Designing a minibinder against a Nostocaceae transposase

A tryptophan, the only one in the target sequence, stands out at this site on a transposase from Nostocaceae. Around it lie strands rich in leucine, isoleucine and valine, along with loops bearing charged side chains.

The target, possibly one domain of the protein, is: MLVLSHLLPDSANLKLENCILDEIKTQINVIVSAITRVVNCPVCNQPTHKIHSRYERLLADLPWADYSITLQLKVRKFFCINKLCKRRIFTERLTNVRDHL

The starting binder, with 71 residues and three helices, is: QFFFYNYELFEEFASLFEQLWDSLRQRAASNGGSSRFKKAFESMSEEDKQRFFYRFFRAFLAEEEEEEEEQ

Backbone model:
Amino acid sequence: MLVLSHLLPDSANLKLENCILDEIKTQINVIVSAITRVVNCPVCNQPTHKIHSRYERLLADLPWADYSITLQLKVRKFFCINKLCKRRIFTERLTNVRDHL
Amino acid sequence: QFFFYNYELFEEFASLFEQLWDSLRQRAASNGGSSRFKKAFESMSEEDKQRFFYRFFRAFLAEEEEEEEEQ
């Protein structure tokens, strides 16, 4: 584990916010967030750090052993700060995988 | 080309995955050490862990982005 942390690029992009083990319901709740401080507007590419709002969304329910593991993502919306841009508010993107396929 | 774009994401999710299991083990230990979780976790082979990691990783790849507001 420690060796992996030394070999990884800056992993500050994702943070484990919370995990809850409920033995009675056999449920595990996992909350993850992106913590990148600056994101680029998808329209004008100008960087911004001005957070508009936050919300949580369900990514998946994953069975494991007798448990159900629920993955939730805390997502941030940002203001575009470029007054020449048509975009006022946008949602951060967690990954770019879709853009390369 | 696909692996080139995704290897850094894979490593970040691997780190997150290990942090998750470390956290869950600590919480299960607080519950007396003979919990259902501990037995299930200790019975996983390395192949079981890899299969579950793949499901975990896919969950993040399947995320969808929602609407943005225009000025």

Every structure and every change in binding described here is computed, and none is measured. Each mutant is made from the best design so far, called the baseline, and compared with it.

1. Q: What does p.Leu20Arg do in the binder's first helix? A: Predicted binding is far weaker. Binder Leu20 rests against target Cys19 and Val30, whereas the arginine mutant cannot be placed reliably on the target. The likely cause is the cost of burying a charge against nonpolar strand residues.

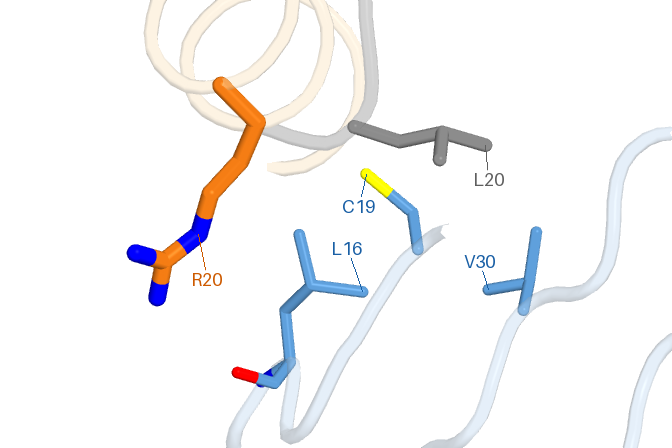
The p.Leu20Arg mutant is laid onto the baseline pose, with the old side chain gray, the new one orange, and target Leu16, Cys19 and Val30 blue. Here and below, any dashes link polar atoms that lie close in one sampled model; the text follows the consensus of the predictions, so the two can differ.

2. Q: How does p.Arg36Tyr/p.Glu64Ala, in the second and third helices, compare? A: It underperforms by a wide margin in silico. Binder Arg36 lies against target Thr26 and Tyr67, while tyrosine only grazes Asp66 and Tyr67. Binder position 64 trades a backbone hydrogen bond to target Arg57 for contact with Leu94. The pose shifts too, and neither mutation can be blamed separately.

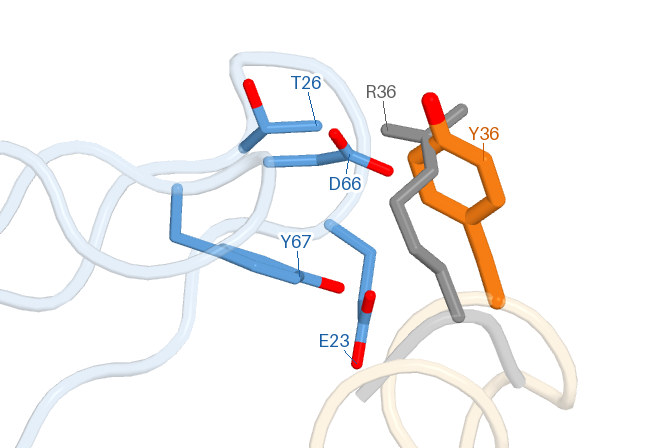
The p.Arg36Tyr mutation appears beside target Glu23, Thr26, Asp66 and Tyr67.

3. Q: What follows from p.Glu12Leu/p.Phe41Trp, in the first and second helices? A: Predicted binding weakens. Binder Glu12 hydrogen-bonds to the backbone of target Asn13 and Leu14; a leucine side chain cannot, and simply touches Leu14. Either ring at binder position 41 meets target Trp64. The lost bonds may matter, but so may the larger ring or the accompanying change of pose.

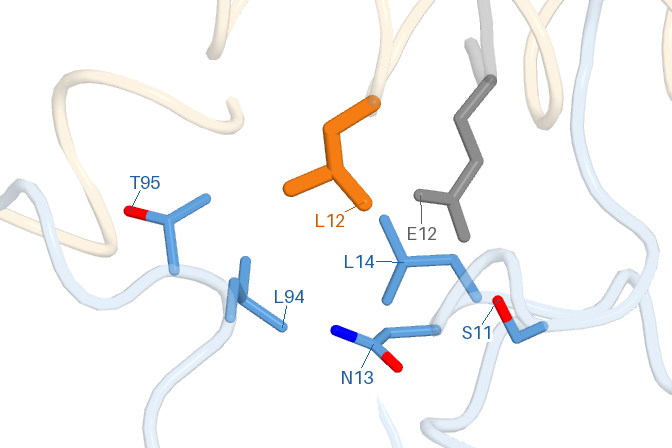
The p.Glu12Leu mutation is shown with target Asn13, Leu14 and Thr95.

4. Q: Suppose p.Glu64Lys reverses a charge in the third helix: what then? A: The mutant underperforms in silico. The hydrogen bond from binder Glu64's backbone to target Arg57 disappears, and lysine only brushes target Thr95 and Val97. The binder moves and its Trp21 leaves target Trp64, so the cost may extend well beyond the mutated position.

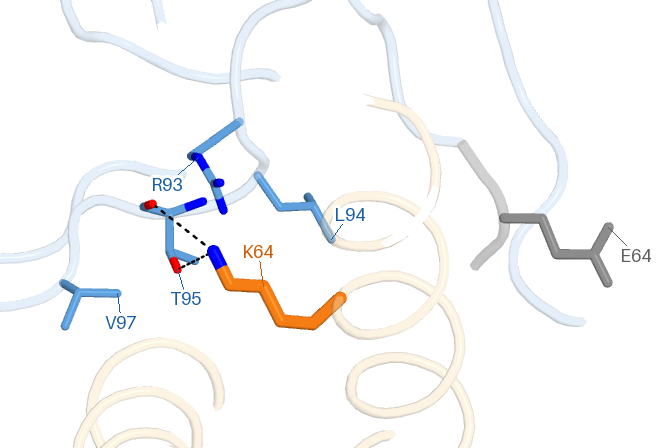
With the old binder laid onto the new pose, p.Glu64Lys is shown near target Thr95 and Val97.

5. Q: How does the third helix respond to p.Arg55Val/p.Glu65Trp? A: Binding is predicted to be weaker. Binder position 55 exchanges a hydrogen bond to the backbone of target Pro63 for contact with Leu62. Where binder Glu65 touches target Arg93, tryptophan also reaches Leu73, Val75, Glu92 and Leu94. However, the pose shifts and binder Glu12 parts from target Leu14, suggesting that local gains can be offset elsewhere.

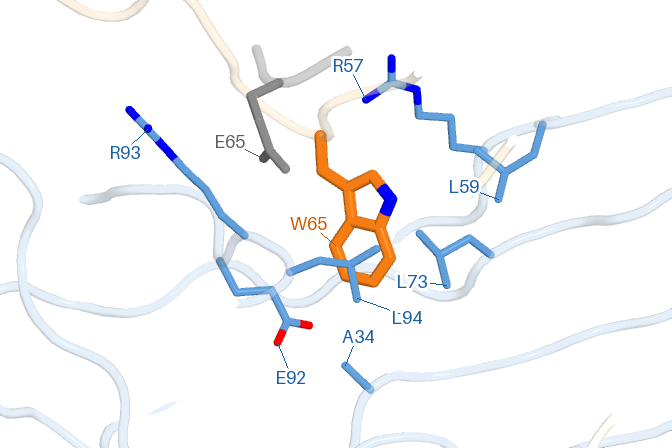
The p.Glu65Trp mutation sits among target Leu73, Glu92, Arg93 and Leu94.

6. Q: What about p.Glu63Ala, in the same helix? A: It outperforms in silico and becomes the baseline. Binder Glu63 leans on target Leu94, whereas Ala63 hydrogen-bonds through its backbone to target Arg57. In the shifted pose, binder Ser15 meets target Leu8 and binder Gln19 bonds to the backbone of target Leu16, although some packing on target Cys19 goes. The small side chain may let the whole binder settle differently.

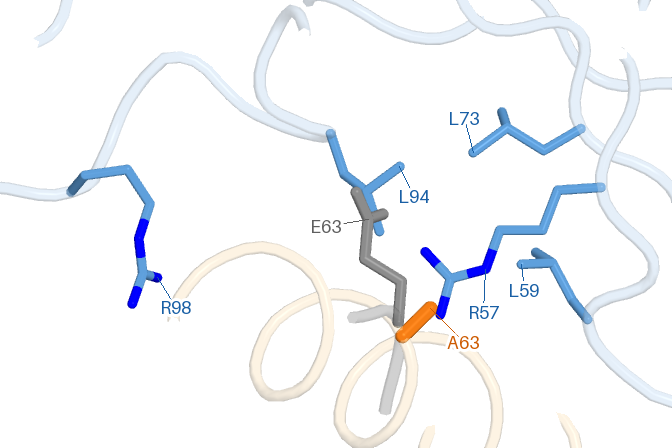
The p.Glu63Ala mutation is drawn with target Arg57, Leu59 and Leu94.

7. Q: With binder Ala63 in place, what does p.Phe13Tyr/p.Leu16Phe do in the first helix? A: It weakens predicted binding. Binder position 13 still touches target Leu14 and Thr95. Binder position 16 keeps target Leu14, Leu16 and Val32 but loses Lys15. Nearby, binder Glu12 lets go of target Ala12 and Asn13, perhaps because the added bulk changes how the helix sits.

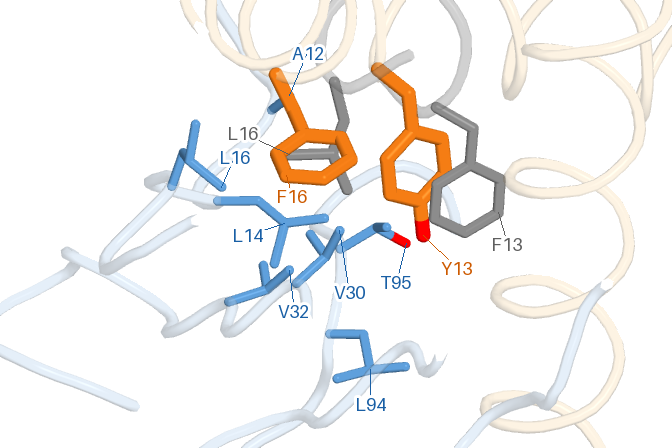
Both p.Phe13Tyr and p.Leu16Phe appear with target Leu14, Leu16, Val32 and Thr95.

8. Q: And if the pairing is p.Leu16Phe/p.Glu64Asp? A: Predicted binding is much weaker. Binder Phe16 again lacks the contact with target Lys15, and binder Glu12 loses target Asn13. Binder Asp64 retains the salt bridge to target Arg93 that glutamate makes in this baseline, adding hydrogen bonds to target Thr95 and the Leu94 backbone. Those bonds evidently do not rescue the combination.

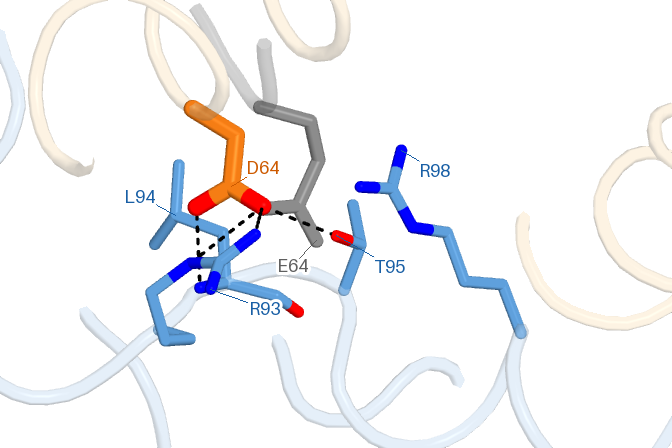
The p.Glu64Asp mutation faces target Arg93, Leu94 and Thr95.

9. Q: Where does p.Arg27Leu/p.Glu64Asp land? A: About level in silico, so the baseline stays. In the first helix, binder Arg27 bonds to the backbone of target Cys19 and touches Leu21, while leucine only skims both. Binder Asp64 again adds hydrogen bonds to target Leu94 and Thr95. The mutations may each be neutral, or their effects may cancel.

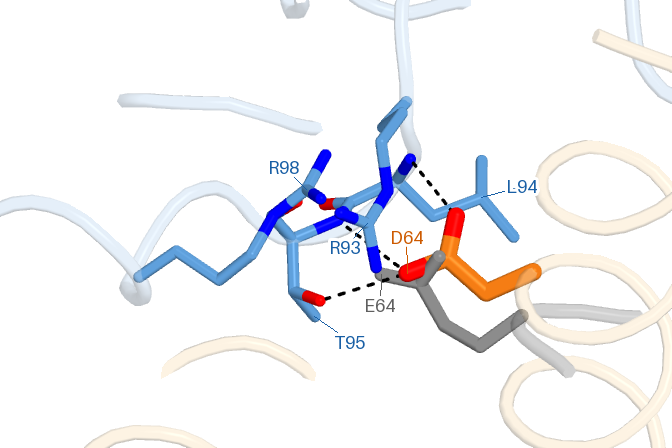
Target Arg93, Leu94, Thr95 and Arg98 are drawn around p.Glu64Asp.

10. Q: What comes of p.Asn6Asp/p.Glu12Ala in the first helix? A: Predicted binding hardly changes, and the pair is not kept. Alanine gives up binder Glu12's hydrogen bonds to the backbone of target Asn13 and Leu14. Binder position 6, previously without a steady partner, gains a salt bridge to target Arg98. Either that bridge compensates or the hydrogen bonds are dispensable.

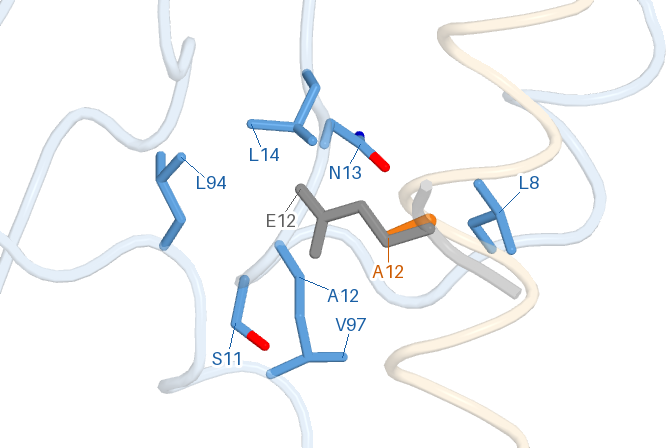
The p.Glu12Ala mutation is seen near target Ala12, Asn13 and Leu14.

11. Q: What does p.Leu16Phe do alone? A: The mutant underperforms in silico. Compared with leucine, the ring gains target Val30 and Leu71 and loses Lys15. Meanwhile, binder Glu12 loses its bond to the backbone of target Leu14, and binder Trp21 leaves target Trp64. A rigid ring seems to suit this patch less well than a branched chain, even though both are hydrophobic.

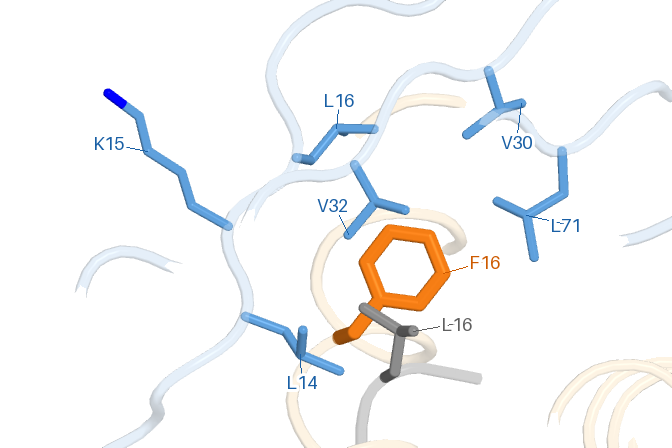
The p.Leu16Phe mutation is shown against target Leu14, Lys15, Leu16, Val30, Val32 and Leu71.

12. Q: How does p.Glu11Ala/p.Ala40Lys fare? A: It underperforms badly in silico. Binder position 11 loses only a faint contact with target Leu8. In the second helix, binder Ala40 rests on target Tyr67, whereas lysine reaches Ala65 and forms a salt bridge with Asp66. Binder Trp21 and Leu24 both lose target Trp64, which may outweigh the new bridge, though neither mutation is tested alone.

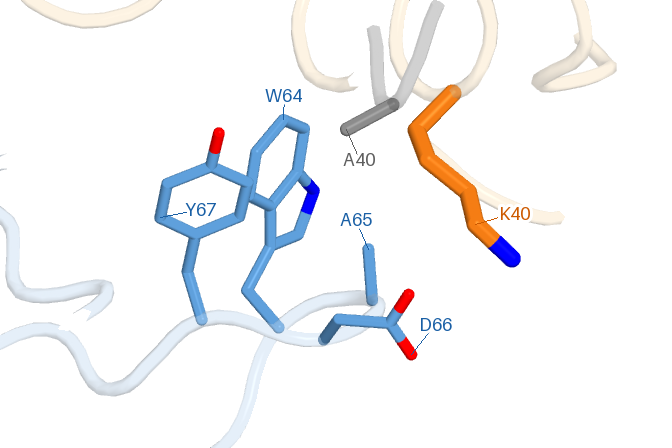
The p.Ala40Lys mutation lies beside target Trp64, Ala65, Asp66 and Tyr67.

13. Q: What happens with p.Glu12Tyr/p.Gln71Val? A: Predicted binding is about the same, leaving the baseline in place. Binder Tyr12 touches target Ala12 but lacks glutamate's bonds to the target backbone. At the binder's tail, Gln71 hydrogen-bonds to target Arg87 and Thr91, while valine merely grazes Arg88. Neither set of polar contacts appears essential.

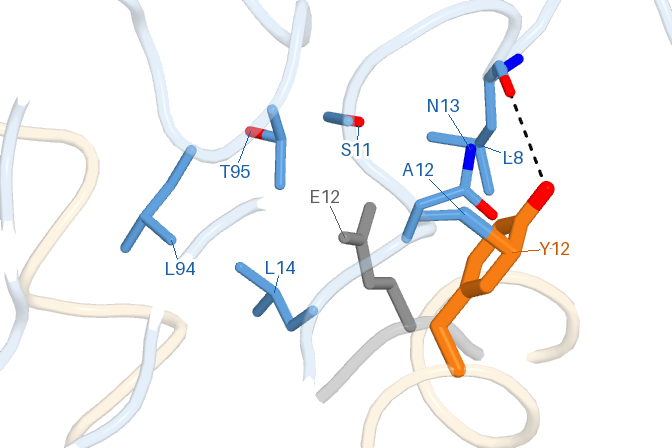
The p.Glu12Tyr mutation appears with target Ala12, Asn13, Leu14 and Thr95.

14. Q: What is the effect of p.Phe52Ala in the third helix? A: Weaker binding is predicted. Binder Phe52 nestles against target Leu62, Trp64 and Ile69, while alanine scarcely reaches Leu62. Binder Leu24 also loses target Trp64. Since this mutation comes alone, it suggests that the ring usefully fills the hydrophobic space beside the tryptophan.

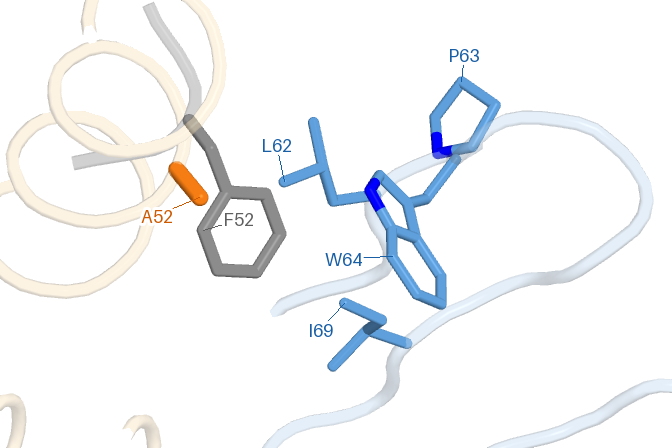
Target Leu62, Pro63, Trp64 and Ile69 are shown around p.Phe52Ala.

15. Q: How do the aliphatic side chains of p.Phe52Leu/p.Phe60Ile compare with the rings? A: Together they underperform in silico. Binder Leu52 keeps target Ile69 but misses Leu62 and Trp64. Binder Phe60 spans target Leu14, Val32 and Leu59, whereas isoleucine meets Leu71 instead. Reach and shape probably matter as well as hydrophobicity, although the cost cannot be divided between the positions.

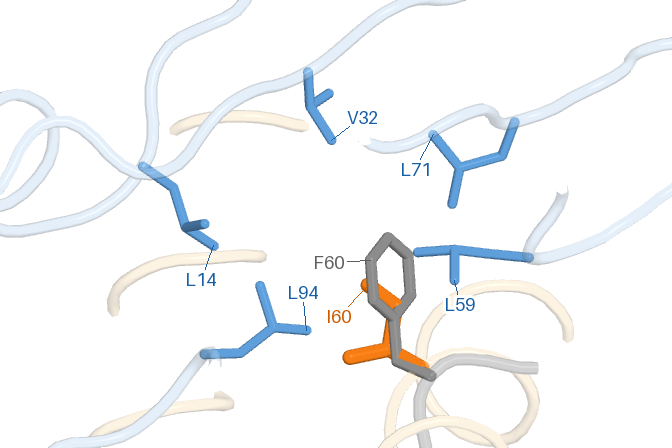
The p.Phe60Ile mutation is drawn among target Leu14, Val32, Leu59 and Leu71.

16. Q: What does p.Ala59Arg bring to the third helix? A: Predicted binding falls sharply. Binder Ala59 sits in light contact with target Leu59, Ala60 and Leu71, while arginine presses against Ala60 and Leu62. Binder Leu24 also separates from target Trp64. A long, charged side chain is probably hard to accommodate on this nonpolar surface.

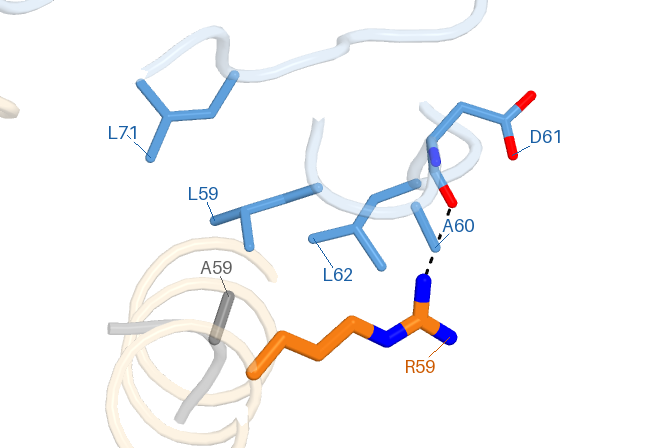
The p.Ala59Arg mutation is shown by target Leu59, Ala60, Leu62 and Leu71.

17. Q: How does p.Phe13Tyr/p.Arg27Leu turn out? A: Predicted binding is stronger, and both mutations join the baseline. Binder Tyr13 keeps target Leu14 but drops Thr95, and binder Leu27 gives up arginine's bond to the backbone of target Cys19. Elsewhere, binder Glu67 gains a bond to the backbone of target Leu94, while binder Glu64 loses its bridge to target Arg93. These contacts do not clearly explain the gain, and neither mutation earns the credit alone.

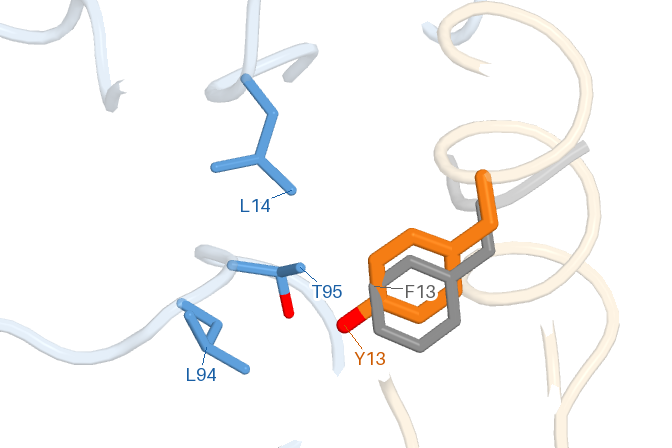
The p.Phe13Tyr mutation appears next to target Leu14, Leu94 and Thr95.

18. Q: On this baseline, what does p.Leu16Phe/p.Gly32Ala do? A: It underperforms heavily in silico. Binder position 32, in a loop, has no steady target partner before or after. Binder Phe16 touches target Leu14, Lys15, Leu16 and Val32, just as leucine does. Yet binder Glu12 loses its bonds to the backbone of target Asn13 and Leu14, hinting at a disturbed fit.

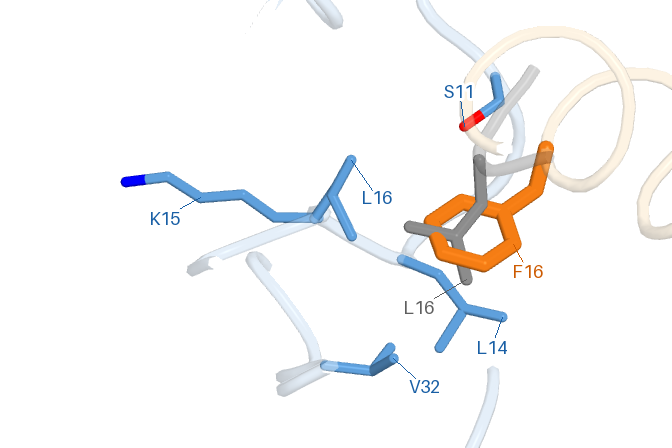
The p.Leu16Phe mutation is seen with target Ser11, Leu14, Lys15, Leu16 and Val32.

19. Q: And p.Leu16Phe with binder Gly32 left in place? A: Predicted binding is again far weaker, so the drop does not require the loop mutation. The ring keeps leucine's partners, and binder Glu12 loses the same bonds. Because other mutants shed those bonds without a net penalty, their loss may be a symptom of crowding more than the cause.

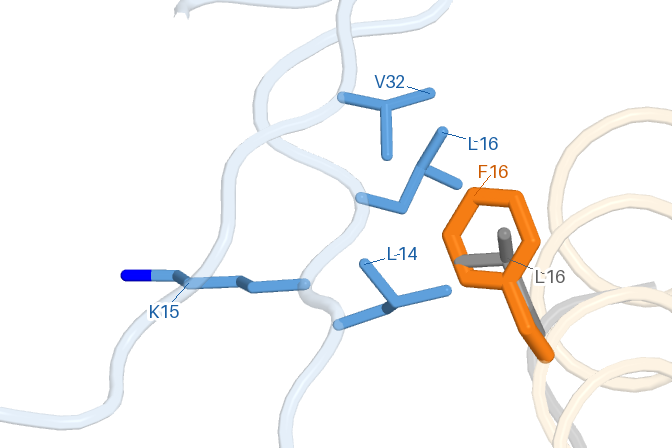
Target Leu14, Lys15, Leu16 and Val32 are drawn with p.Leu16Phe.

The best design carries p.Phe13Tyr/p.Arg27Leu/p.Glu63Ala and far outperforms the starting binder in silico, with a confidently predicted interface.

Its sequence is: QFFFYNYELFEEYASLFEQLWDSLRQLAASNGGSSRFKKAFESMSEEDKQRFFYRFFRAFLAAEEEEEEEQ

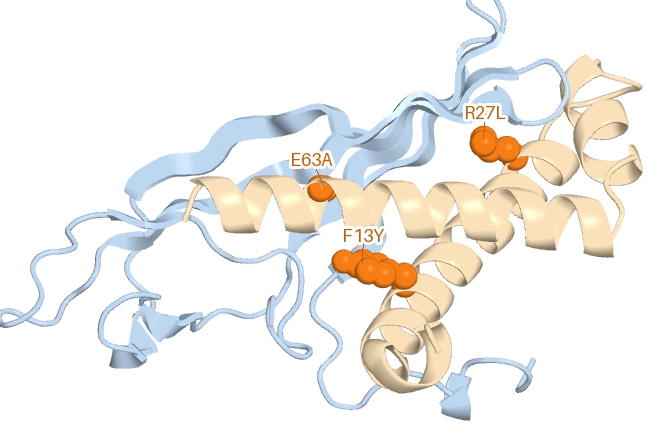
The whole final complex shows the target in pale blue and the binder in pale orange, with side chains that differ from the start as orange spheres.

What, then, does this target want? The predictions favor a hydrophobic enclosure for target Trp64, built from binder Trp21, Leu24, Phe37, Phe41, Met44 and Phe52. The evidence is most direct at position 52, where phenylalanine is preferred to alanine. Along the target's strands, they favor leucine at binder positions 16 and 20, small residues at 59 and 63, and probably phenylalanine at 60. Binder Tyr13 and Leu27 are favored as a pair.

The predictions argue against arginine at binder positions 20 and 59, lysine at 64, and phenylalanine at 16, which underperforms in every setting tried. Polar contacts from binder positions 12 and 71 look more negotiable. Overall, the predictions favor preserving the hydrophobic fit over adding a salt bridge or a larger side chain at its expense.